Scientist: The target is a cadherin-like domain-containing protein from Vibrio, possibly a single domain of it: SGDLAYSIDEDGSIRLSQEQLLSQASDVEGDDLTASGLTVGGDATVTQNDDGSFTITPDENFNGDIDISFDISDGSNTVQASADLTVNP

The starting antibody Fv, numbered sequentially along its heavy (H:) and light (L:) chains, is: VH: QVQLVQSGAEVKKPGASVKLSCKASGFEFKYFSMSWVRQAPGQGLEWMGEISVSLGTANYAQKFQGRVTITADTSTSTAYMELSSLRSEDTAVYYCARAVFTLRYTPGDLSIYLLDSWGQGTLVTVSS VL: DIQMTQSPSSLSASVGDKVTITCHASQGIYGNLAWYQQKPGKAPKPLIYAADNLHSGVPSRFSGGGSGADYTLTISSLQPEDFATYYCQQYYGNSSTFGQGTKVEIK

Computed backbone of the complex, before any changes:
């Protein structure tokens, strides 16, 4: 597993691609991997984009830390992964 | 631009099966869910089921369990719906639609689901 | 399956009127509700997601509200292009269901 961390300014947003989310994953099997089920622990909205990326938009005027959780799947097995998003004032 | 193009109208006899297709373009098909919704003449919308293309799993409305099969082919970006043992009351327009998840967290862990793009519909007529 | 009941089944209104449509779920659905507009011969169009969020491009005269098992769609000032049938859809349960629809007709 890897430790993913991101940072944005208050009232901004961030777009996380499949490649970025899957960067935590080991390449041990050679199977096509997908990241899905991306959620946040609070204070933000997640939107799924046409290319499979996710846009995370913190609530208006929020600053602080947002926990990001998601699943990584090879079609048969699913593991949970996480990332941290810091929203600066 | 997201487009969903459905196969053409079908006329079937009772007891037959029909398999409809829905060709997707303009988005990364394998990361989304595809739903099928039907509408009998003069009636409301009726959700039939969906497939999560990324997980390869389908869920069906109880009413159609055992008669409906929903599948997807990522190599052609096409979703399919097959309905068996057709009856006259299965006469309807059948729509495919892309499901988009938007999670807006509030207390209670809400999942957000919207059928944001719809196909043009396919008329299936079941008559003797 | 969660049952969705819309009220009224139909209504007639004049341009400029405020119109309110309600949707009742057989159990609490925690805001997992969308609204759609459908005109004759066309596929439905999304209006509202997550009970109260306007879908992109939807005029601001449309708004949603409610919580628990009871939800509303409001058109603040009805326009000629708003006559259509409106459907709510829940997506909280293991399977989704639509309300039976509300037909809005212009007087």
């Amino acid at each position: 597993s890897g430790d993913l961390a991101y940072s944005i300014d208050e009232d901004g947003s961030i777009r996380l691609s499949q490649e970025q989310l899957l960067s935590q994953a080991s390449d041990v099997e050679g199977d096509d991997l997908t990241a899905s089920g991306l959620t946040v622990g609070g204070d933000a909205t997640v939107t799924q984009n046409d290319d499979g990326s996710f846009t995370i938009t913190p609530d208006e005027n929020f600053n602080g830390d947002i926990d990001i959780s998601f699943d990584i799947s090879d079609g048969s097995n699913t593991v949970q992964a996480s990332a941290d998003l810091t929203v600066n004032p | 631009q997201v487009q969903l193009v459905q196969s053409g109208a079908e006329v079937k006899k009772p007891g037959a099966s029909v398999k409809l297709s829905c060709k997707a373009s303009g988005f990364e098909f394998k990361y989304f869910s595809m739903s099928w919704v039907r509408q009998a003449p003069g009636q409301g919308l009726e959700w039939m089921g969906e497939i999560s293309v990324s997980l390869g799993t389908a869920n069906y409305a109880q009413k159609f369990q055992g008669r409906v099969t929903i599948t997807a082919d990522t190599s052609t970006s096409t979703a399919y719906m097959e309905l068996s043992s057709l009856r006259s009351e299965d006469t309807a327009v059948y729509y495919c639609a892309r499901a988009v998840f938007t999670l807006r967290y509030t207390p209670g862990d809400l999942s957000i689901y919207l059928l944001d793009s719809w196909g043009q519909g396919t008329l299936v007529t079941v008559s003797s | 399956d969660i049952q969705m009941t819309q009220s009224p089944s139909s209504l007639s209104a004049s341009v400029g009127d405020k119109v309110t449509i309600t949707c009742h779920a057989s159990q609490g659905i925690y805001g997992n509700l969308a609204w759609y507009q459908q005109k004759p011969g066309k596929a439905p169009k999304p209006l509202i997601y997550a009970a109260d969020n306007l879908h992109s491009g939807v005029p601001s005269r449309f708004s949603g509200g409610g919580s628990g098992a009871d939800y509303t769609l409001t058109i603040s000032s009805l326009q000629p292009e708003d006559f259509a049938t409106y459907y709510c859809q829940q997506y909280y349960g293991n399977s989704s269901t639509f309300g039976q629809g509300t037909k809005v007709e212009i007087k």

Colleague: All the structures and binding changes we discuss are a model's predictions, not experimental observations.

Scientist: What does H:F101N do in CDR-H3?

Colleague: Computed binding goes up, so this variant becomes the parent sequence. H:Phe101 only grazes the target's Gln48. H:Asn101 hydrogen-bonds to the backbone of target Leu38, bonds to Gln48 through its own backbone, and packs against Gln48 and Phe54. The site seems to suit a compact amide, which can satisfy an exposed backbone group as a phenyl ring cannot.

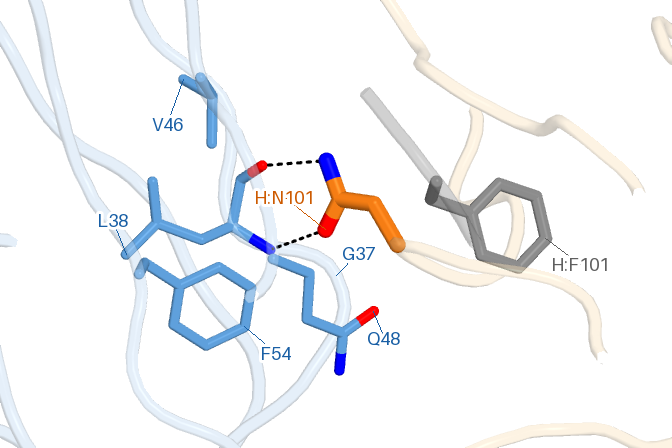
H:F101N is shown near target Leu38, Gln48 and Phe54, with the old side chain gray, the new one orange and the target's residues blue. Only one of the repeated predictions is pictured each time, with dashes for its possible hydrogen bonds; the discussion ignores those that don't recur across predictions.

Scientist: How about H:F27V + H:F32L + H:R98E, across CDR-H1 and CDR-H3?

Colleague: The calculation strongly disfavors it, and the complex has no reliable pose. In the parent, all three residues meet target Asp50: the phenylalanines pack against it, H:Phe32 also touching Gln48, and H:Arg98 forms a salt bridge. Shrinking the rings while placing a negative charge near an aspartate plausibly undoes this patch, though I can't divide the blame.

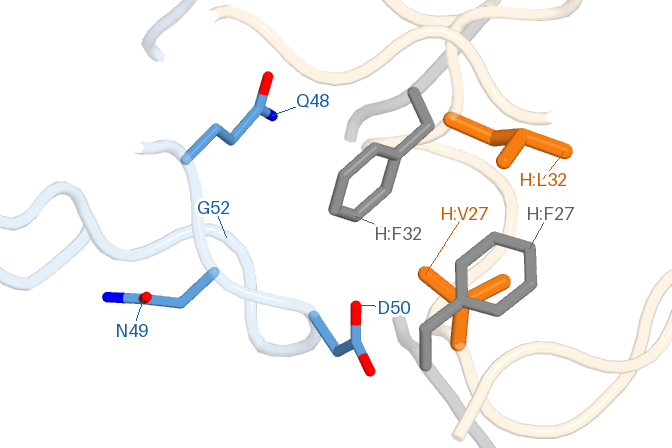
H:F32L and H:F27V are shown with target Gln48, Asn49, Asp50 and Gly52.

Scientist: And H:R98N alone?

Colleague: Predicted binding is weaker, so the arginine stays. Short, neutral H:Asn98 loses the salt bridge to target Asp50 and finds no lasting partner. Elsewhere H:Thr102 picks up target Thr47, H:Thr106 picks up Thr39, and H:Arg104 pairs with Asp59, but these apparently don't compensate.

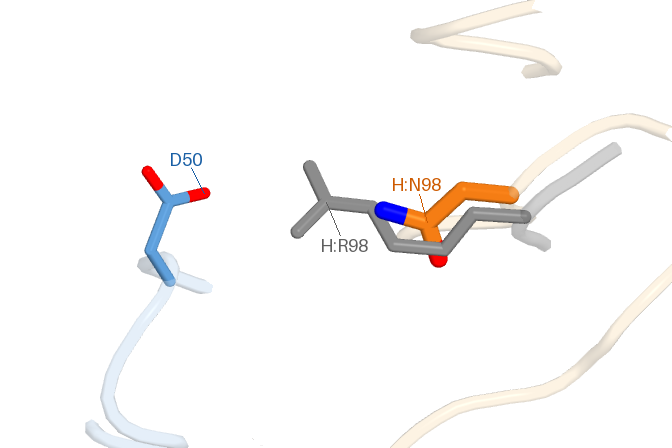
H:R98N is shown beside target Asp50.

Scientist: What happens with H:L103T, also in CDR-H3?

Colleague: It is a better predicted binder and takes over as the parent sequence. H:Leu103 has no stable contact in the preceding parent. H:Thr103 packs on target Thr39 and forms a backbone-to-backbone hydrogen bond with Val46, while H:Arg104 gains the salt bridge to Asp59. Threonine is β-branched and favors extended conformations, which may help the loop lie along the target's strand.

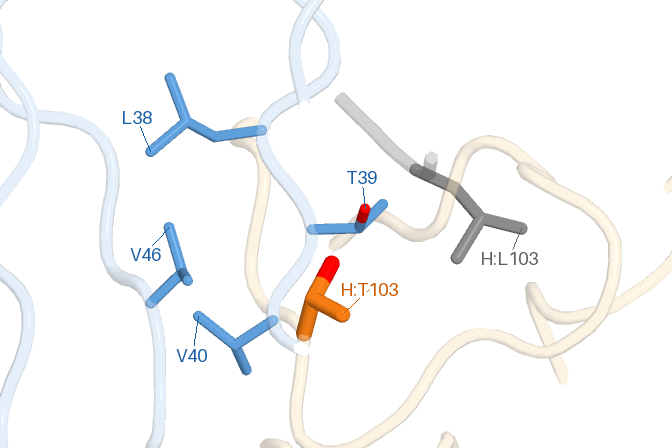
H:L103T is shown with target Leu38, Thr39, Val40 and Val46, the old binder superimposed on the new pose.

Scientist: What about H:F27R + H:E28R + H:R104L?

Colleague: The predicted effect is strongly negative, with no trustworthy pose to inspect. In the parent, H:Phe27 packs on target Asp50, H:Glu28 pairs backbones with Asp50 and touches Asp51, and H:Arg104 bridges to Asp59. Arginines near aspartates sound attractive, but here they don't rescue a variant that also gives up an existing charge pair. The individual effects can't be separated.

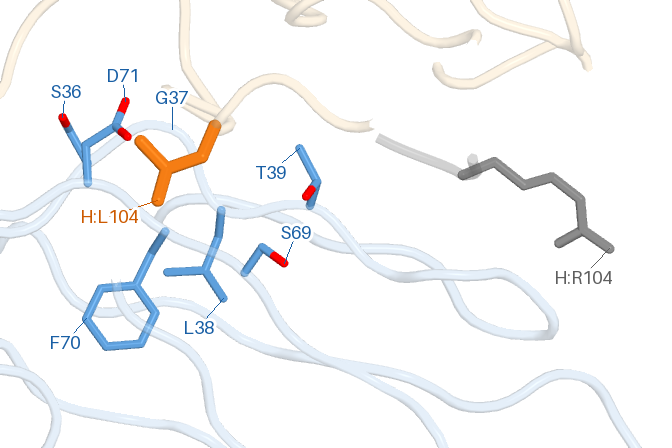
H:R104L is shown with target Ser36 through Thr39 and Ser69 through Asp71, the variant superimposed on the earlier design's pose.

Scientist: How does H:T102L fare in CDR-H3?

Colleague: Computed binding goes down, and the parent is unchanged. H:Thr102 just brushes target Val46, whereas H:Leu102 packs against Thr47. That looks like a gain, so the contacts don't explain the result.

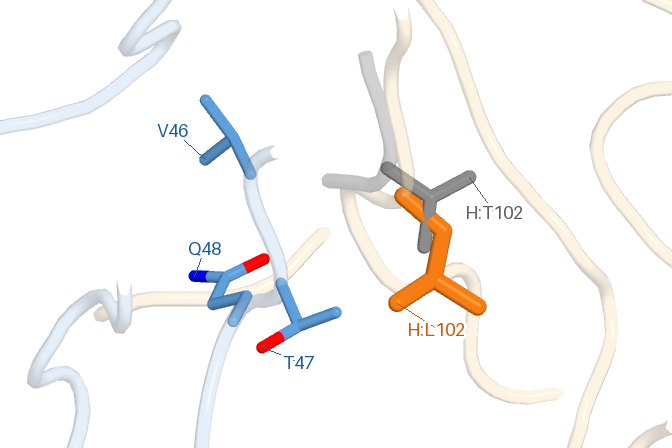
H:T102L is shown alongside target Val46, Thr47 and Gln48.

Scientist: And H:N101S?

Colleague: That is a much poorer predicted binder, so we keep the asparagine. H:Ser101 retains a hydrogen bond from its backbone to target Gln48. It loses the bond to Leu38, the backbone pairing with Gln48, and the packing on Gln48 and Phe54. In CDR-H2, H:Ser54 and H:Leu55 also stop packing on target Thr34 and Thr78. Polarity alone seems insufficient, since serine probably lacks the reach.

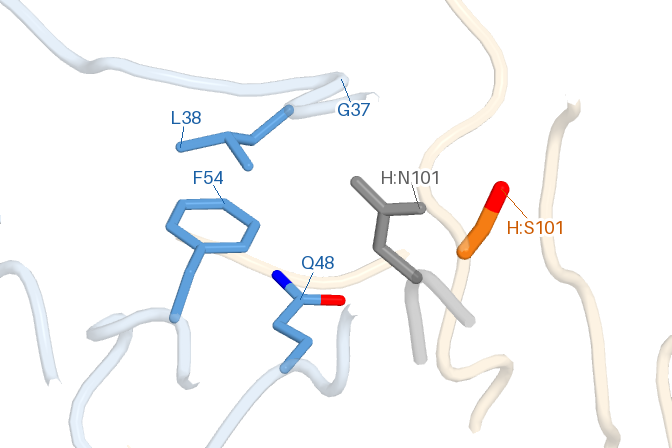
H:N101S is shown with target Gly37, Leu38, Gln48 and Phe54.

Scientist: What does L:Y49H do in the light-chain framework?

Colleague: The calculation disfavors it, and it isn't kept. L:Tyr49 lightly touches target Thr45 and Thr47, while the smaller histidine has no persistent contact. The tyrosine might also support the neighboring CDR-H3, as this position often does in antibodies, but that is conjecture.

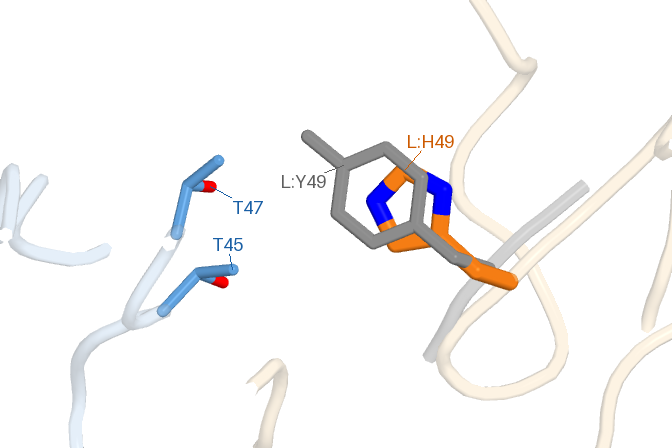
L:Y49H is shown near target Thr45 and Thr47.

Scientist: What comes of H:Y31S in CDR-H1?

Colleague: Predicted binding is far weaker, so the tyrosine remains. H:Tyr31 packs against target Gln18, Thr34, Asp51 and Gly52, and its backbone bonds to Gln48. Serine keeps that bond and adds one to Gln18, but the packing disappears and the pose moves. H:Glu28 gains contact with target Gly52, while H:Asn101 loses its backbone pairing with Gln48 and its packing on Gln48 and Phe54. I infer that the broad ring helps seat both loops.

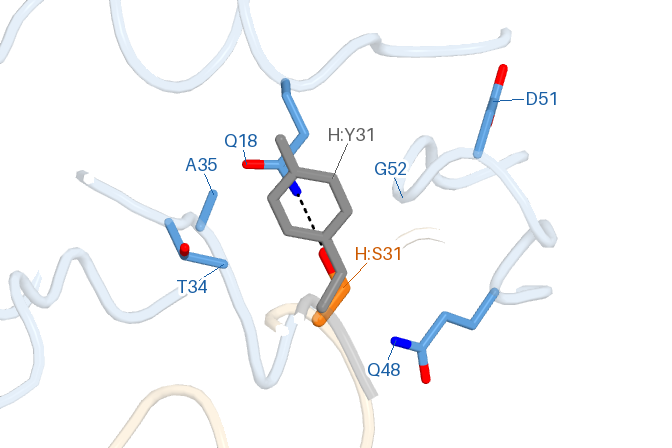
H:Y31S is shown among target Gln18, Thr34, Gln48, Asp51 and Gly52.

Scientist: How about H:G26S + H:S54K + H:N101H, one in each heavy-chain CDR?

Colleague: Computed binding drops sharply, and none is carried forward. Position H:26 skims target Asp50 either way. H:Ser54 packs on target Thr34 and bonds to Ser36 and Ser73, whereas lysine reaches Asp32 and the Leu33 backbone instead. H:His101 touches target Gly37 and keeps its backbone's bond to Gln48, but loses asparagine's other contacts.

The binder also shifts: H:Leu55 trades target Thr78 for Ser73 and Gly75, H:Tyr31 leaves Asp51, and H:Arg104 leaves Asp59. The larger side chains may disturb a close polar fit, but no single edit can be blamed.

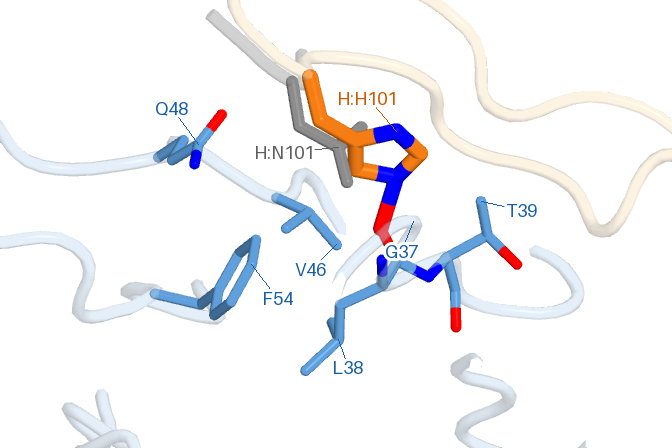
H:N101H is shown with target Gly37, Leu38, Thr39, Val46, Gln48 and Phe54.

Scientist: And H:E28N + H:T102L + H:Y105G?

Colleague: The predicted effect is positive, and all three enter the parent sequence. Tyrosine at H:105 rests on target Gly41 and Gly42. Glycine instead pairs backbones with Ala44, and H:Thr106 now does likewise with Val40. H:Leu102 again packs on target Thr47. Meanwhile H:Asn28 gives up glutamate's contacts with Asp50 and Asp51, H:Phe27 leaves Asp50, and H:Asn101 leaves Phe54.

Glycine may let the loop settle closer, and removing a negative charge near aspartates could help, but neither edit is isolated. H:T102L alone is disfavored, so it either depends on its companions or is a cost they outweigh.

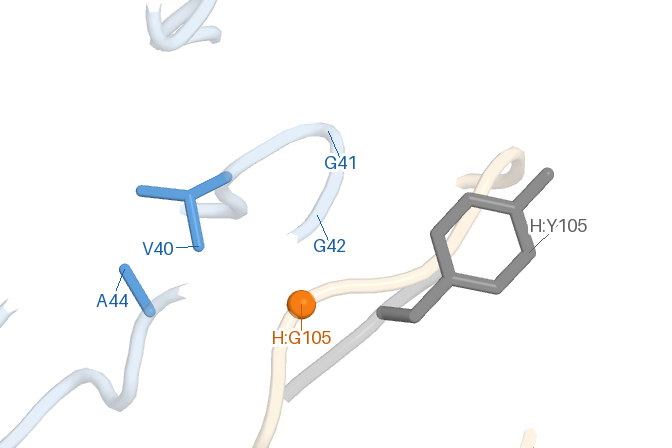
H:Y105G is shown with target Val40, Gly41, Gly42 and Ala44.

Scientist: What about H:L55H + H:G105S + H:Y113T, in CDR-H2 and CDR-H3?

Colleague: This is a far poorer predicted binder, so the parent stands. H:His55 keeps leucine's packing on target Thr78 and adds hydrogen bonds to Ser36 and Thr78. H:Thr113 loses tyrosine's faint touch on Gly37. H:Ser105 packs on Gly42, but the backbone bonds to Ala44 and, from H:Thr106, to Val40 vanish. H:Phe27 and H:Asn28 return to target Asp50, the latter also touching Asp51. The lost backbone pairing may outweigh these gains, though the edits are confounded.

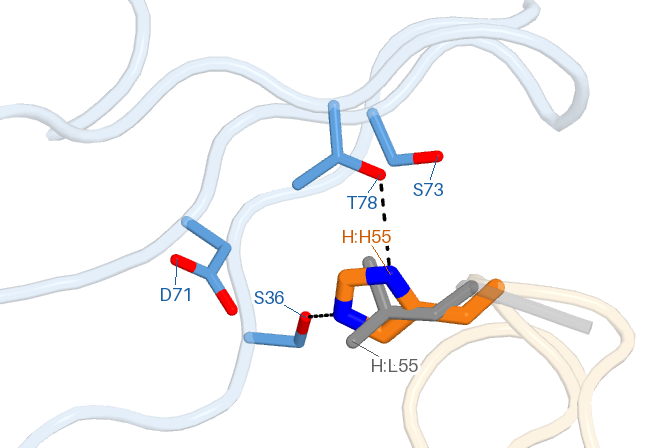
H:L55H is shown with target Ser36, Asp71, Ser73 and Thr78.

Scientist: What is the effect of L:Y49L?

Colleague: The calculation heavily disfavors it, and tyrosine is retained. Leucine loses the glancing contacts with target Thr45 and Thr47. H:Thr106 also loses its backbone bond to Val40, while H:Phe27 and H:Asn28 regain Asp50. With histidine disfavored too, I suspect the tyrosine helps position CDR-H3, since its direct contacts seem too slight to explain this.

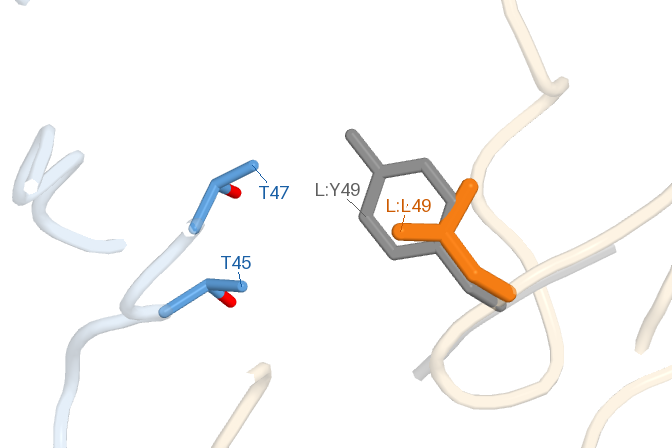
L:Y49L is shown next to target Thr45 and Thr47.

Scientist: How does H:R98K + H:R104Y + H:G105A fare?

Colleague: Predicted binding is much weaker and the pose is uncertain, so we keep the parent. The edits replace the arginines that pair with target Asp50 and Asp59, and the glycine that bonds to Ala44. Lysine preserves charge but not arginine's geometry, tyrosine drops the charge, and alanine restricts the backbone. Any of these could contribute.

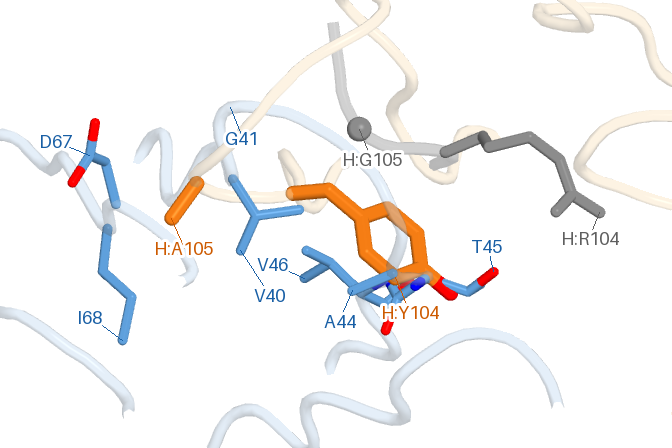
H:G105A and H:R104Y are shown with target Val40, Gly41, Ala44, Thr45, Val46, Asp67 and Ile68, the variant superimposed on the earlier design's pose.

Scientist: And H:R104I by itself?

Colleague: Computed binding falls steeply, no dependable pose emerges, and the edit is dropped. Isoleucine cannot replace the salt bridge to target Asp59. This single edit suggests that the long, charged side chain matters, consistent with the variants carrying leucine or tyrosine there.

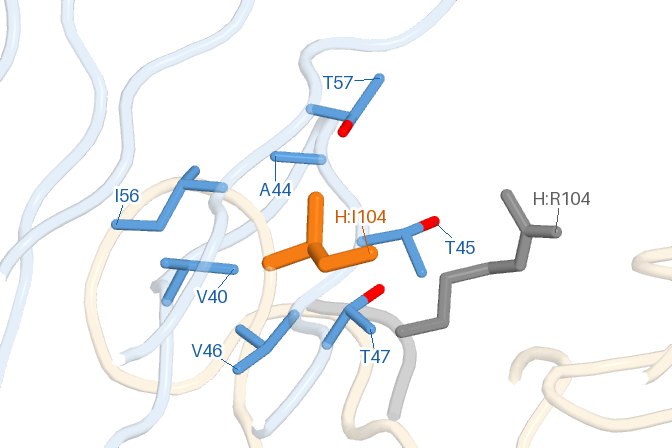
H:R104I is shown with target Val40, Ala44 through Thr47, Ile56 and Thr57, the variant superimposed on the earlier design's pose.

Scientist: Which design comes out best overall?

Colleague: The one carrying H:E28N + H:F101N + H:T102L + H:L103T + H:Y105G. It is a far better predicted binder than the start, with a confidently modelled interface. Its sequence is: VH: QVQLVQSGAEVKKPGASVKLSCKASGFNFKYFSMSWVRQAPGQGLEWMGEISVSLGTANYAQKFQGRVTITADTSTSTAYMELSSLRSEDTAVYYCARAVNLTRGTPGDLSIYLLDSWGQGTLVTVSS VL: DIQMTQSPSSLSASVGDKVTITCHASQGIYGNLAWYQQKPGKAPKPLIYAADNLHSGVPSRFSGGGSGADYTLTISSLQPEDFATYYCQQYYGNSSTFGQGTKVEIK

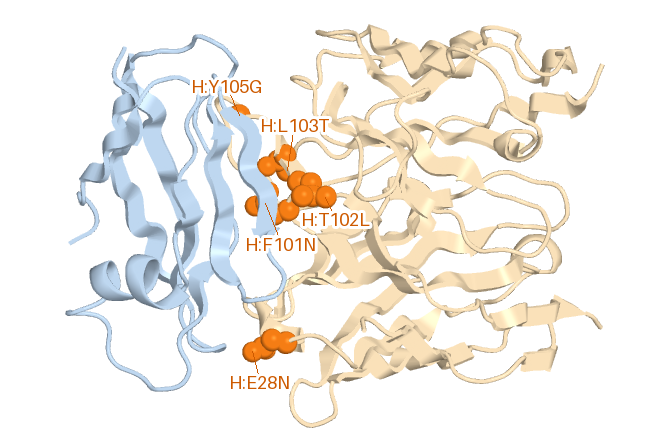
The final complex is shown with the target pale blue, the binder pale orange and the side chains that differ from the start as orange spheres.

Scientist: So what does this target want from a binder?

Colleague: The predictions favor a CDR-H3 that hydrogen-bonds to the target's backbone at Leu38, Val40, Ala44, Val46 and Gln48. That means asparagine at H:101, threonine at H:103 and probably glycine at H:105, with H:Thr106 contributing its backbone. They also favor arginines at H:98 and H:104 for target Asp50 and Asp59, a broad aromatic ring at H:31, and tyrosine at L:49. H:Phe32, H:Ser54, H:Leu55, H:Leu102 and H:Leu110 complete the modelled interface, though none is individually shown to help.

The predictions argue against neutralizing either arginine, shrinking H:Tyr31 or H:Asn101 to serine, or replacing L:Tyr49 because it looks peripheral. They also caution against trusting a new contact when backbone pairing or a salt bridge is lost along with it.